Student: The target is ferroxidase from Neoptera.

Target sequence: MKYRLELLRDQLFVASLSRKLSICTGPLYVPAEGIEPVVFEKICSETLESLFEYFEELIDQSPQLKGADITFSDGVLTVALGSNYGTYVINRQTPNKQIWLSSPISGPKRYDLELKNGGYWVYKHDGVSLHNLLQNEISKIVDNVDFKSCAHSVV

Starting antibody Fv: VH: EVQLQQSGAELVKPGSSVKISCKTSGDSLRFHEFNWVKQSHGKSLEWIGNIHSFLDETRYNQKFKGKATLTVDKSSSTAYIQLNSLTSEDSAVYYCARALYVFDENNYSAIGYWGQGTTLTVSS VL: DIVMTQSPASLSASVGDTVTITCRASEFIEDYLTWYQQKQGGSPQLLVYAASYLADAVPSRFSGSGSGTQFSLKINRLQPEDFGTYYCQHHYGNSSAFGGGTKLEIK

Folding the sequences together gives this model.
């Protein structure tokens, strides 16, 4: 994961250049129905990396999760909690501009990006955010869980 | 493999209550989402509600609020439906069923495992 | 509440026929539609999920299609074991509902 943090520093340099472009009055293409792919990719990547780091912390600190395994590669976060609790998969779905959750507890959900408040992920059918769902489910397994500490977690 | 075994048929009088059980086995998961479905003779299936044994969450079809109460015993992997103030309109086959979560490229949920059904007859 | 309208209510067909059963949702449900088969005296069994994917051990002569509000179940080369009642169900949001069913009878 440290390798990805170094790539993010390079992206911050590009972002600094982009601030001056916000003043330009040339043709602006903004899709009528959608979020720009660059915005989706940035927020999605930040979300998954933040979740990966937080789950690593939880696994390291929590005796209830002894023997758990976590991997993160190519936009797929896998959190194996053992045979009693099952495996969470949280992954980028670029064609749909979504994050998909496979919860062994509550089943599958497909999250849309809401740009308010710097971006968060919501399941439009019940209005519950990705991080609020994880808060509810993981807190029944592990003590002292706070997914609001993750990037893009605040509604 | 995954099995759901329901309690036996019930013959009861109007105004009484009944409790139907559903025990699941055949996998190692500690928790299950149980669904209850009513089928009156010669009629379609009606979703009553579901209960999640780990999340302590219960959802009801509005039509069945006050009629049905769903509970679960986590230690025995057994779900229950209690039906109150019974009338002849409650006579039906009651199915319990478990959610099947498919995490392939489609990421979906369906009712994949069904019990054998429990016949309830409410008769004067 | 999302209402599922299933048609036809009954259908007579011969072994070897191809039949199509339809299901319409009163609201957009994406692909959150499931088909079940119930044979006489038995429990419902999962047939098609996510509108178009066959459950395990379901013969390839079954196919599901559709999205949004309009869905179909097609059965090619009907076999004797295919007769029974078919139900669609939505799982959209925090509620669920079944269609009225289609009874498929031998002609």
């Amino acid at each position: 994961m440290k390798y990805r943090l170094e790539l993010l520093r390079d992206q911050l340099f590009v972002a600094s250049l982009s601030r001056k472009l916000s003043i330009c009055t040339g043709p602006l293409y903004v899709p009528a129905e959608g979020i720009e792919p660059v915005v989706f990719e940035k927020i999605c990547s930040e979300t998954l990396e933040s979740l990966f780091e937080y789950f690593e912390e939880l696994i390291d600190q929590s005796p209830q999760l002894k023997g758990a395994d976590i991997t993160f590669s190519d936009g797929v976060l896998t959190v194996a909690l053992g045979s009693n609790y099952g495996t969470y998969v949280i992954n980028r779905q670029t064609p749909n501009k979504q994050i998909w959750l496979s919860s062994p507890i509550s089943g599958p959900k497909r999250y849309d990006l809401e740009l308010k408040n710097g971006g968060y992920w919501v399941y439009k059918h019940d209005g519950v955010s990705l991080h609020n769902l994880l808060q509810n489910e993981i807190s029944k397994i592990v003590d002292n869980v706070d997914f609001k500490s993750c990037a893009h977690s605040v509604v | 493999e995954v099995q759901l075994q329901q309690s036996g048929a019930e013959l009861v009088k109007p105004g009484s209550s009944v409790k139907i059980s559903c025990k699941t086995s055949g996998d190692s998961l500690r928790f299950h989402e149980f669904n209850w479905v009513k089928q009156s003779h010669g009629k379609s299936l009606e979703w009553i509600g579901n209960i999640h044994s780990f999340l302590d969450e219960t959802r009801y079809n509005q039509k069945f609020k006050g009629k049905a109460t769903l509970t679960v015993d986590k230690s025995s992997s057994t779900a229950y439906i209690q039906l109150n103030s019974l009338t002849s309109e409650d006579s039906a086959v009651y199915y319990c069923a478990r959610a099947l979560y498919v995490f392939d490229e489609n990421n979906y949920s369906a009712i994949g495992y069904w019990g054998q059904g429990t016949t309830l007859t409410v008769s004067s | 509440d999302i209402v599922m309208t299933q048609s036809p209510a009954s259908l007579s067909a011969s072994v070897g026929d191809t039949v199509t059963i339809t299901c319409r949702a009163s609201e957009f449900i994406e692909d959150y539609l499931t088909w079940y088969q119930q044979k006489q005296g038995g429990s419902p069994q999962l047939l098609v999920y996510a509108a178009s994917y066959l459950a395990d051990a379901v013969p390839s002569r079954f196919s599901g299609s559709g999205s949004g509000t309009q869905f179909s179940l097609k059965i090619n080369r009907l076999q004797p074991e295919d007769f029974g009642t078919y139900y669609c169900q939505h799982h959209y949001g925090n509620s669920s509902a079944f269609g009225g069913g289609t009874k498929l009878e031998i002609k």

Tutor: The structures and binding outcomes that follow are all computer predictions, not measurements.

Student: Numbering sequentially along each chain, the first candidate carries heavy-chain p.Phe31Leu in CDR-H1. What happens?

Tutor: It is predicted to be neutral. Phe31 rests against target loop residues Tyr85, Pro104 and Ile105, while the smaller leucine makes no consistent contact. The antibody shifts, and light-chain Glu30 loses its salt bridge to target Lys124. These losses leave the unchanged outcome unexplained. The parent sequence stays.

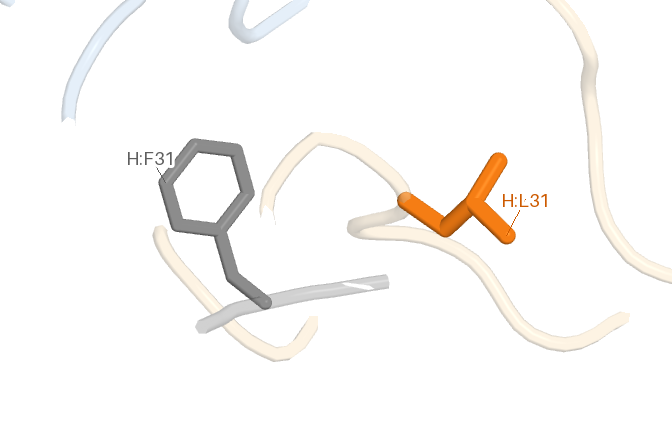
Heavy-chain p.Phe31Leu, with the old side chain gray and the new one orange; target residues are blue in close-ups, but none is near enough to appear here. Only one of the repeated predictions is pictured each time, with dashes for its possible hydrogen bonds; the text follows the consensus of the predictions, so the two can differ.

Student: What about heavy-chain p.Ser28Gly in the same loop?

Tutor: This mutation is predicted to be tolerated, without gain, and is not kept. Serine only grazes target Ser83, and glycine grazes Ser83 and Asn84 in a shifted pose. The side chain probably contributes little here.

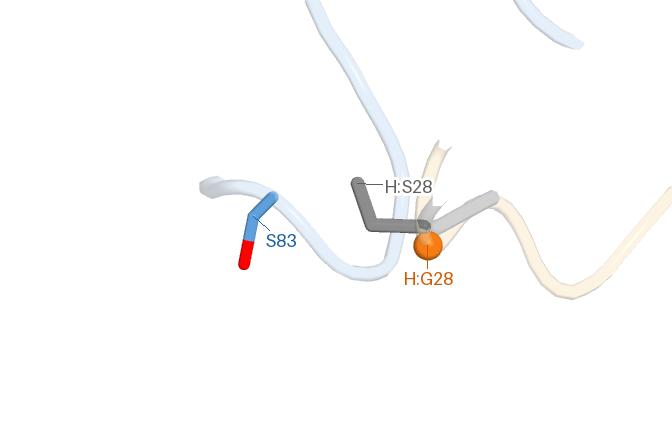
Heavy-chain p.Ser28Gly beside target Ser83.

Student: And heavy-chain p.Asn106Gln with p.Asn107Ser, in CDR-H3?

Tutor: The candidate is predicted to bind about as well as the parent sequence, which stays. Although the pose moves, Gln106 keeps the backbone hydrogen bond to target Arg110. Ser107 still touches target Trp100 and bonds to the Leu101 backbone, giving up only Pro108. These polar replacements seem to do much the same job as the asparagines.

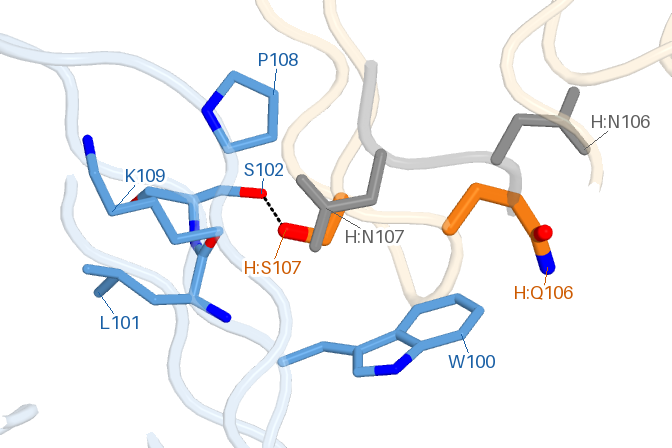
Heavy-chain p.Asn106Gln and p.Asn107Ser with target Trp100, Leu101, Ser102, Pro108 and Lys109.

Student: How does heavy-chain p.Arg30Ile fare?

Tutor: No change in affinity is expected. Arg30 lies against target Asn84. Isoleucine contacts both Asn84 and Tyr85 and adds a hydrogen bond between its backbone and that of Asn84. As the antibody resettles, heavy-chain Ser28 engages target Ser83, but heavy-chain Phe103 leaves target Gly107 and Pro108. Gains at one loop may cancel losses at another, and Arg30 remains.

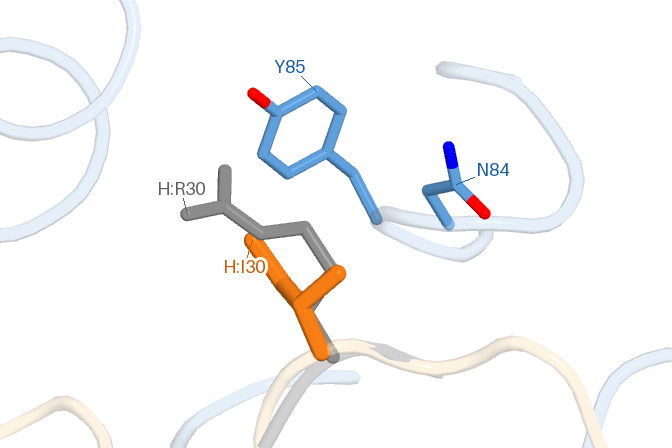
Heavy-chain p.Arg30Ile beside target Asn84 and Tyr85.

Student: What does heavy-chain p.Asn106Ser do?

Tutor: It is predicted to be beneficial, and this candidate becomes the parent sequence. Asparagine, glutamine and serine all reach target Arg110 through their backbone, so that bond does not explain the gain. The pose shifts, and perhaps a smaller side chain lets CDR-H3 settle more comfortably against the target's strands.

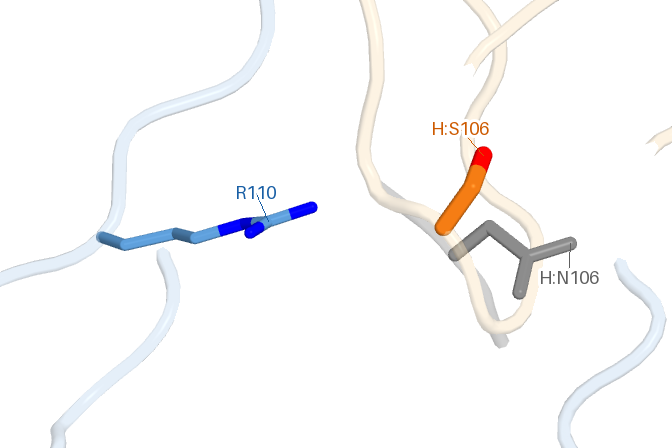
Heavy-chain p.Asn106Ser with target Arg110.

Student: Next is heavy-chain p.Val102Phe, also in CDR-H3.

Tutor: The prediction is neutral, so valine stays. It has no persistent target contact, and even the larger phenylalanine only brushes target Pro108 after the pose adjusts. Extra hydrophobic bulk presumably offers little where it finds so little surface to cover.

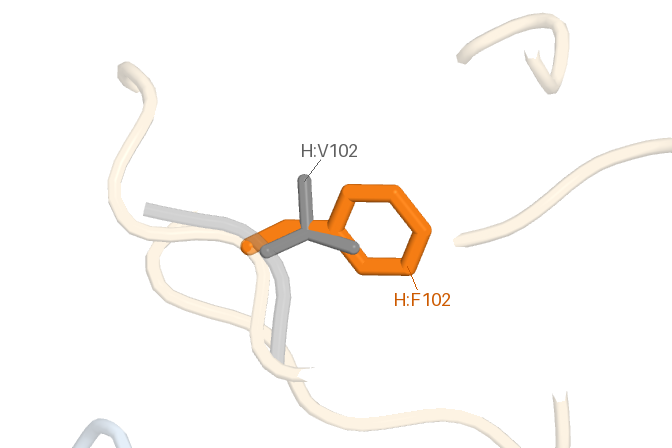
Heavy-chain p.Val102Phe, with no target residue near enough to be drawn.

Student: What about heavy-chain p.Phe103Tyr together with p.Asn107Phe?

Tutor: This candidate is expected to be a stronger binder, and both mutations join the parent sequence. Tyr103 keeps target Ser102 and Pro108 but lets go of Gly107. In the preceding parent sequence, Asn107 touches target Trp100 and Pro108 and hydrogen-bonds to Ser102 and the backbones of Leu101 and Lys109. Phenylalanine trades those bonds for broad packing across Trp100, Leu101, Ser102, Pro108, Lys109 and Arg110.

A flat, nonpolar ring plausibly suits this strand surface, with its tryptophan and proline, though neither mutation can take the credit alone. The pose also changes. Heavy-chain Arg30 now bonds to the backbones of target Ser83 and Asn84, and heavy-chain Leu55 reaches target Glu137, while some packing on target Tyr85, Pro108 and His125 is lost.

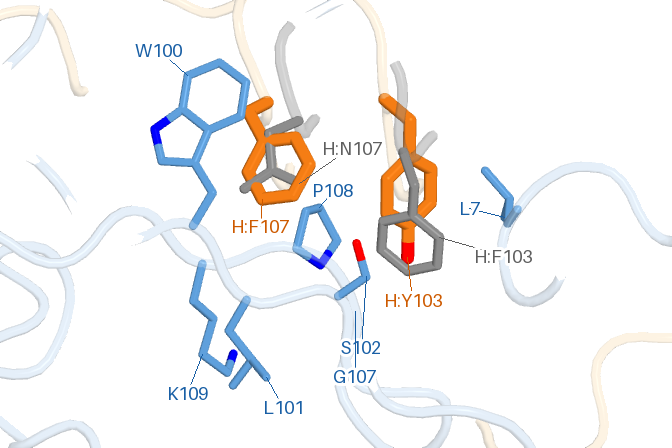
Heavy-chain p.Phe103Tyr and p.Asn107Phe with target residues including Trp100, Leu101, Ser102, Pro108 and Lys109.

Student: What happens with light-chain p.Tyr32Phe in CDR-L1?

Tutor: It is predicted to be tolerated but brings no advantage, so tyrosine stays. Tyr32 hydrogen-bonds to target Arg110 and lies against Arg110, Tyr123, Lys124 and His125. Phenylalanine, lacking the hydroxyl, loses the bond and retains only Arg110 and His125. In the shifted pose, heavy-chain Phe31 regains target Tyr85. The hydroxyl appears dispensable.

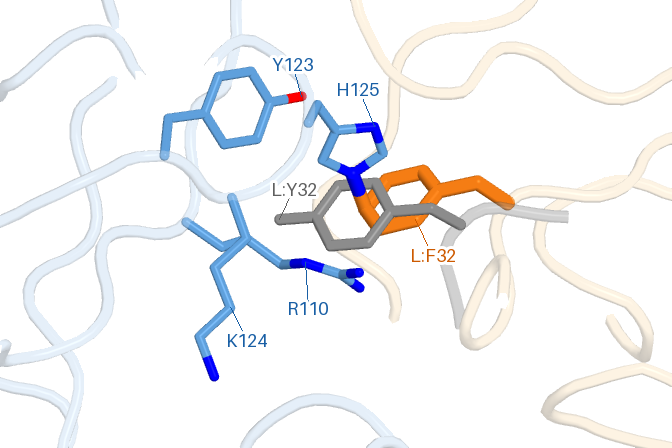
Light-chain p.Tyr32Phe with target Arg110, Tyr123, Lys124 and His125.

Student: And heavy-chain p.Phe31Leu combined with p.Tyr101His?

Tutor: The pair is expected to reduce affinity sharply and is dropped. Phe31 sits against target Ile105, whereas leucine only skims Pro104 and Ile105. In CDR-H3, Tyr101 covers target Ser106, Gly107 and Pro108, but the smaller, more polar histidine loses Ser106. Heavy-chain Arg30 also loses its hold on target Ser83 and Asn84.

Leu31 alone is predicted to be neutral in the starting sequence, which casts suspicion on His101. However, the background differs, and shrinking both residues around the same target loop could be the problem.

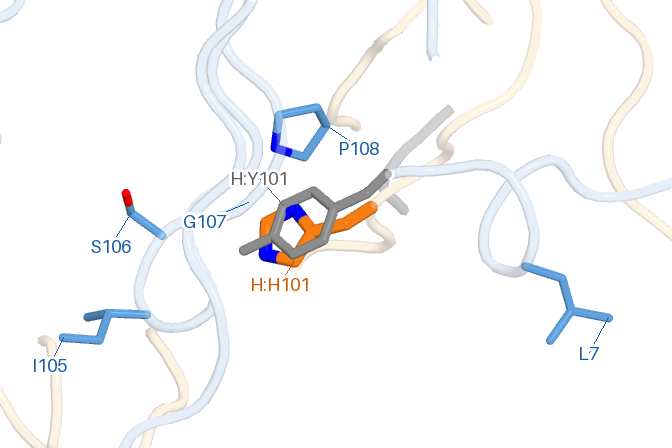
Heavy-chain p.Tyr101His with target residues including Ile105, Ser106, Gly107 and Pro108.

Student: How about light-chain p.Tyr32Phe with p.His91Asp, the latter in CDR-L3?

Tutor: Together they are predicted to be neutral, and neither is adopted. Phe32 again loses the hydrogen bond to target Arg110, along with the Lys124 contact, but stays against Arg110, Tyr123 and His125. Asp91, like histidine, touches target His125 and bonds to it through its own backbone, an interaction that needs no particular side-chain charge.

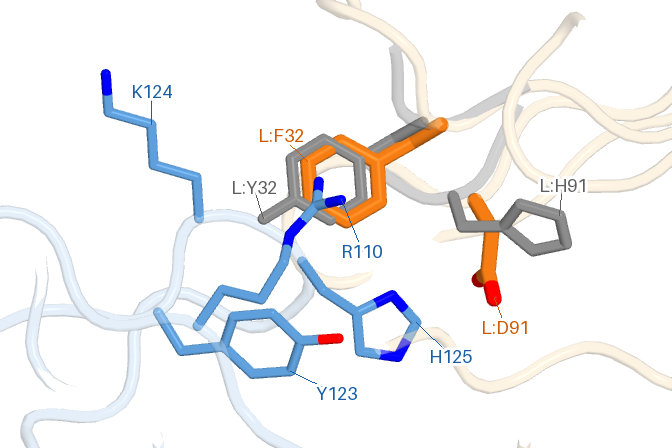
Light-chain p.Tyr32Phe and p.His91Asp with target Arg110, Tyr123, Lys124 and His125.

Student: What if light-chain p.His91Asp comes with heavy-chain p.Ile111Met?

Tutor: Predicted binding is about the same, so the parent sequence stands. Neither isoleucine nor methionine at this CDR-H3 position contacts the target consistently. Asp91 keeps the earlier interactions and adds a side-chain hydrogen bond to target His125. Heavy-chain Arg59 also bonds to His125, and heavy-chain Tyr103 reaches target Val14. Added contacts do not always improve the prediction.

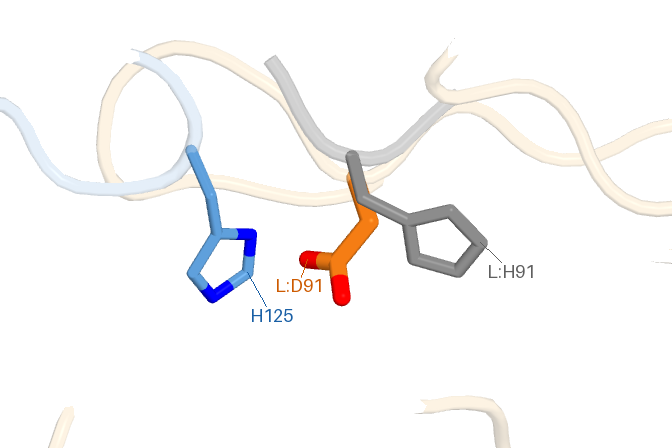
Light-chain p.His91Asp with target His125.

Student: Next comes heavy-chain p.Phe107Tyr with light-chain p.His91Gly.

Tutor: This candidate is predicted to bind far worse and is set aside. Tyr107 keeps target Trp100 and Ser102 but leaves Leu101, Pro108, Lys109 and Arg110, instead touching Leu8 and hydrogen-bonding to Asn91. Light-chain Gly91 loses both its bond and its packing with target His125, although neighboring Tyr92 picks up contact there. As the pose moves, heavy-chain Arg30, Leu55 and Glu57 lose interactions with target Asn84, Glu137 and Asn136, respectively.

The hydroxyl may draw the ring away from its patch, and glycine may loosen CDR-L3. Either or both could be responsible.

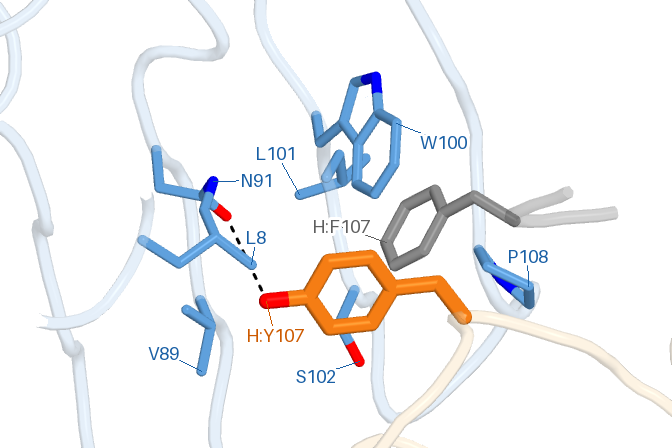
Heavy-chain p.Phe107Tyr with target residues including Leu8, Asn91, Trp100, Ser102 and Pro108.

Student: And light-chain p.His91Asp with p.Asn94Gly?

Tutor: The combination is predicted to be advantageous and becomes the parent sequence. Asp91 again adds a side-chain hydrogen bond to target His125. Gly94 gives up asparagine's contact with target Asp126 but preserves the backbone-to-backbone bond with His125. Glycine's flexibility may help CDR-L3 fit this loop. The other Asp91 pairings are predicted to be neutral, which points to Gly94 or to cooperation between them, but Gly94 never appears alone.

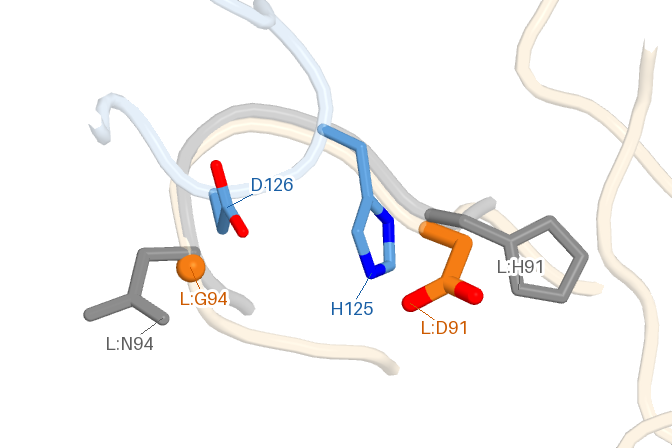
Light-chain p.His91Asp and p.Asn94Gly with target His125 and Asp126.

Student: What about heavy-chain p.Tyr108Pro with light-chain p.Gly93Thr?

Tutor: They are predicted to be strongly deleterious, and neither is kept. In CDR-H3, Tyr108 only brushes target Pro108 and Arg110, and proline only brushes Ser102. Light-chain Gly93 bonds backbone to backbone with target Lys124 and His125, whereas threonine merely rests against His125. The antibody shifts, gaining some CDR-H1 contacts with target Ser83 and Tyr85. However, heavy-chain Arg30 loses its hydrogen bonds, and heavy-chain Ser106 loses its bond to target Arg110.

Proline restricts the backbone, and branched threonine disfavors shapes open to glycine. Either loop may be distorted, and the effects cannot be separated.

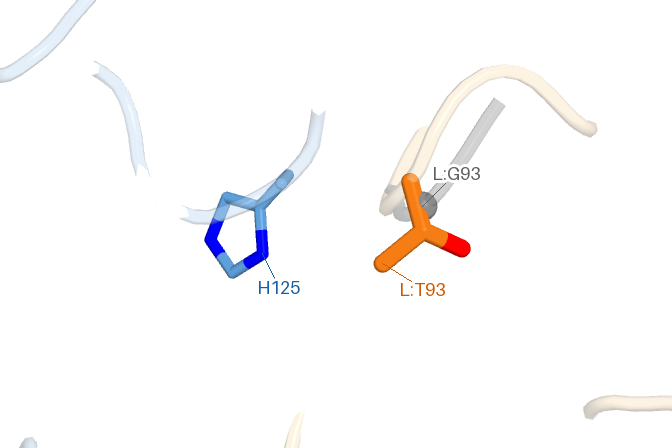
Light-chain p.Gly93Thr with target His125.

Student: Which candidate is best overall?

Tutor: The one with heavy-chain p.Phe103Tyr, p.Asn106Ser and p.Asn107Phe, plus light-chain p.His91Asp and p.Asn94Gly. It is expected to be a much stronger binder than the starting antibody, with a confidently modelled interface.

Final sequence: VH: EVQLQQSGAELVKPGSSVKISCKTSGDSLRFHEFNWVKQSHGKSLEWIGNIHSFLDETRYNQKFKGKATLTVDKSSSTAYIQLNSLTSEDSAVYYCARALYVYDESFYSAIGYWGQGTTLTVSS VL: DIVMTQSPASLSASVGDTVTITCRASEFIEDYLTWYQQKQGGSPQLLVYAASYLADAVPSRFSGSGSGTQFSLKINRLQPEDFGTYYCQHDYGGSSAFGGGTKLEIK

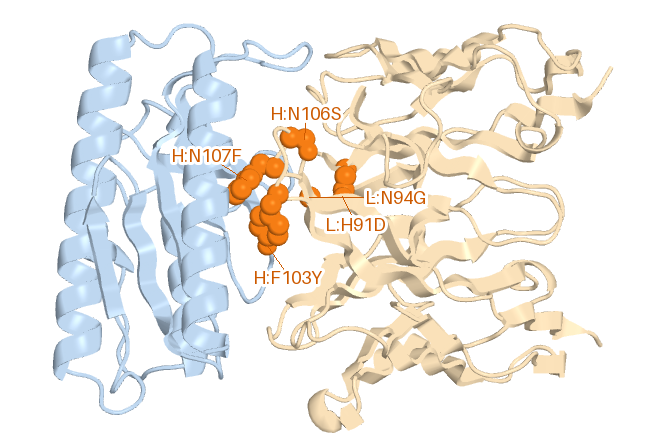
The final complex, with the target pale blue, the antibody pale orange and side chains that differ from the start as orange spheres.

Student: So what does this target want from a binder?

Tutor: The predictions favor aromatic cover over the target's strands around Trp100 and Pro108 and the loop between them. Heavy-chain Tyr101, Tyr103 and Phe107 supply it, with a small serine at 106 bonding to target Arg110 through its backbone. Heavy-chain Phe31, His52, Phe54 and Leu55 gather around target Ile105, while Arg30 holds the backbone of target Ser83 and Asn84.

At target Lys124 and His125, they favor close backbone pairing with light-chain Gly93 and Gly94, supported by Asp91 and an aromatic ring at 32. Complementary charges flank this site: light-chain Glu30 and Asp31 meet target Lys124 and Arg110, and heavy-chain Arg59 meets target Asp126.

Enlarging heavy-chain 102 or swapping 111 brings no predicted gain. The predictions disfavor shrinking heavy-chain 31 and 101 together, pairing heavy-chain Tyr107 with light-chain Gly91, and constraining the loops with heavy-chain Pro108 and light-chain Thr93.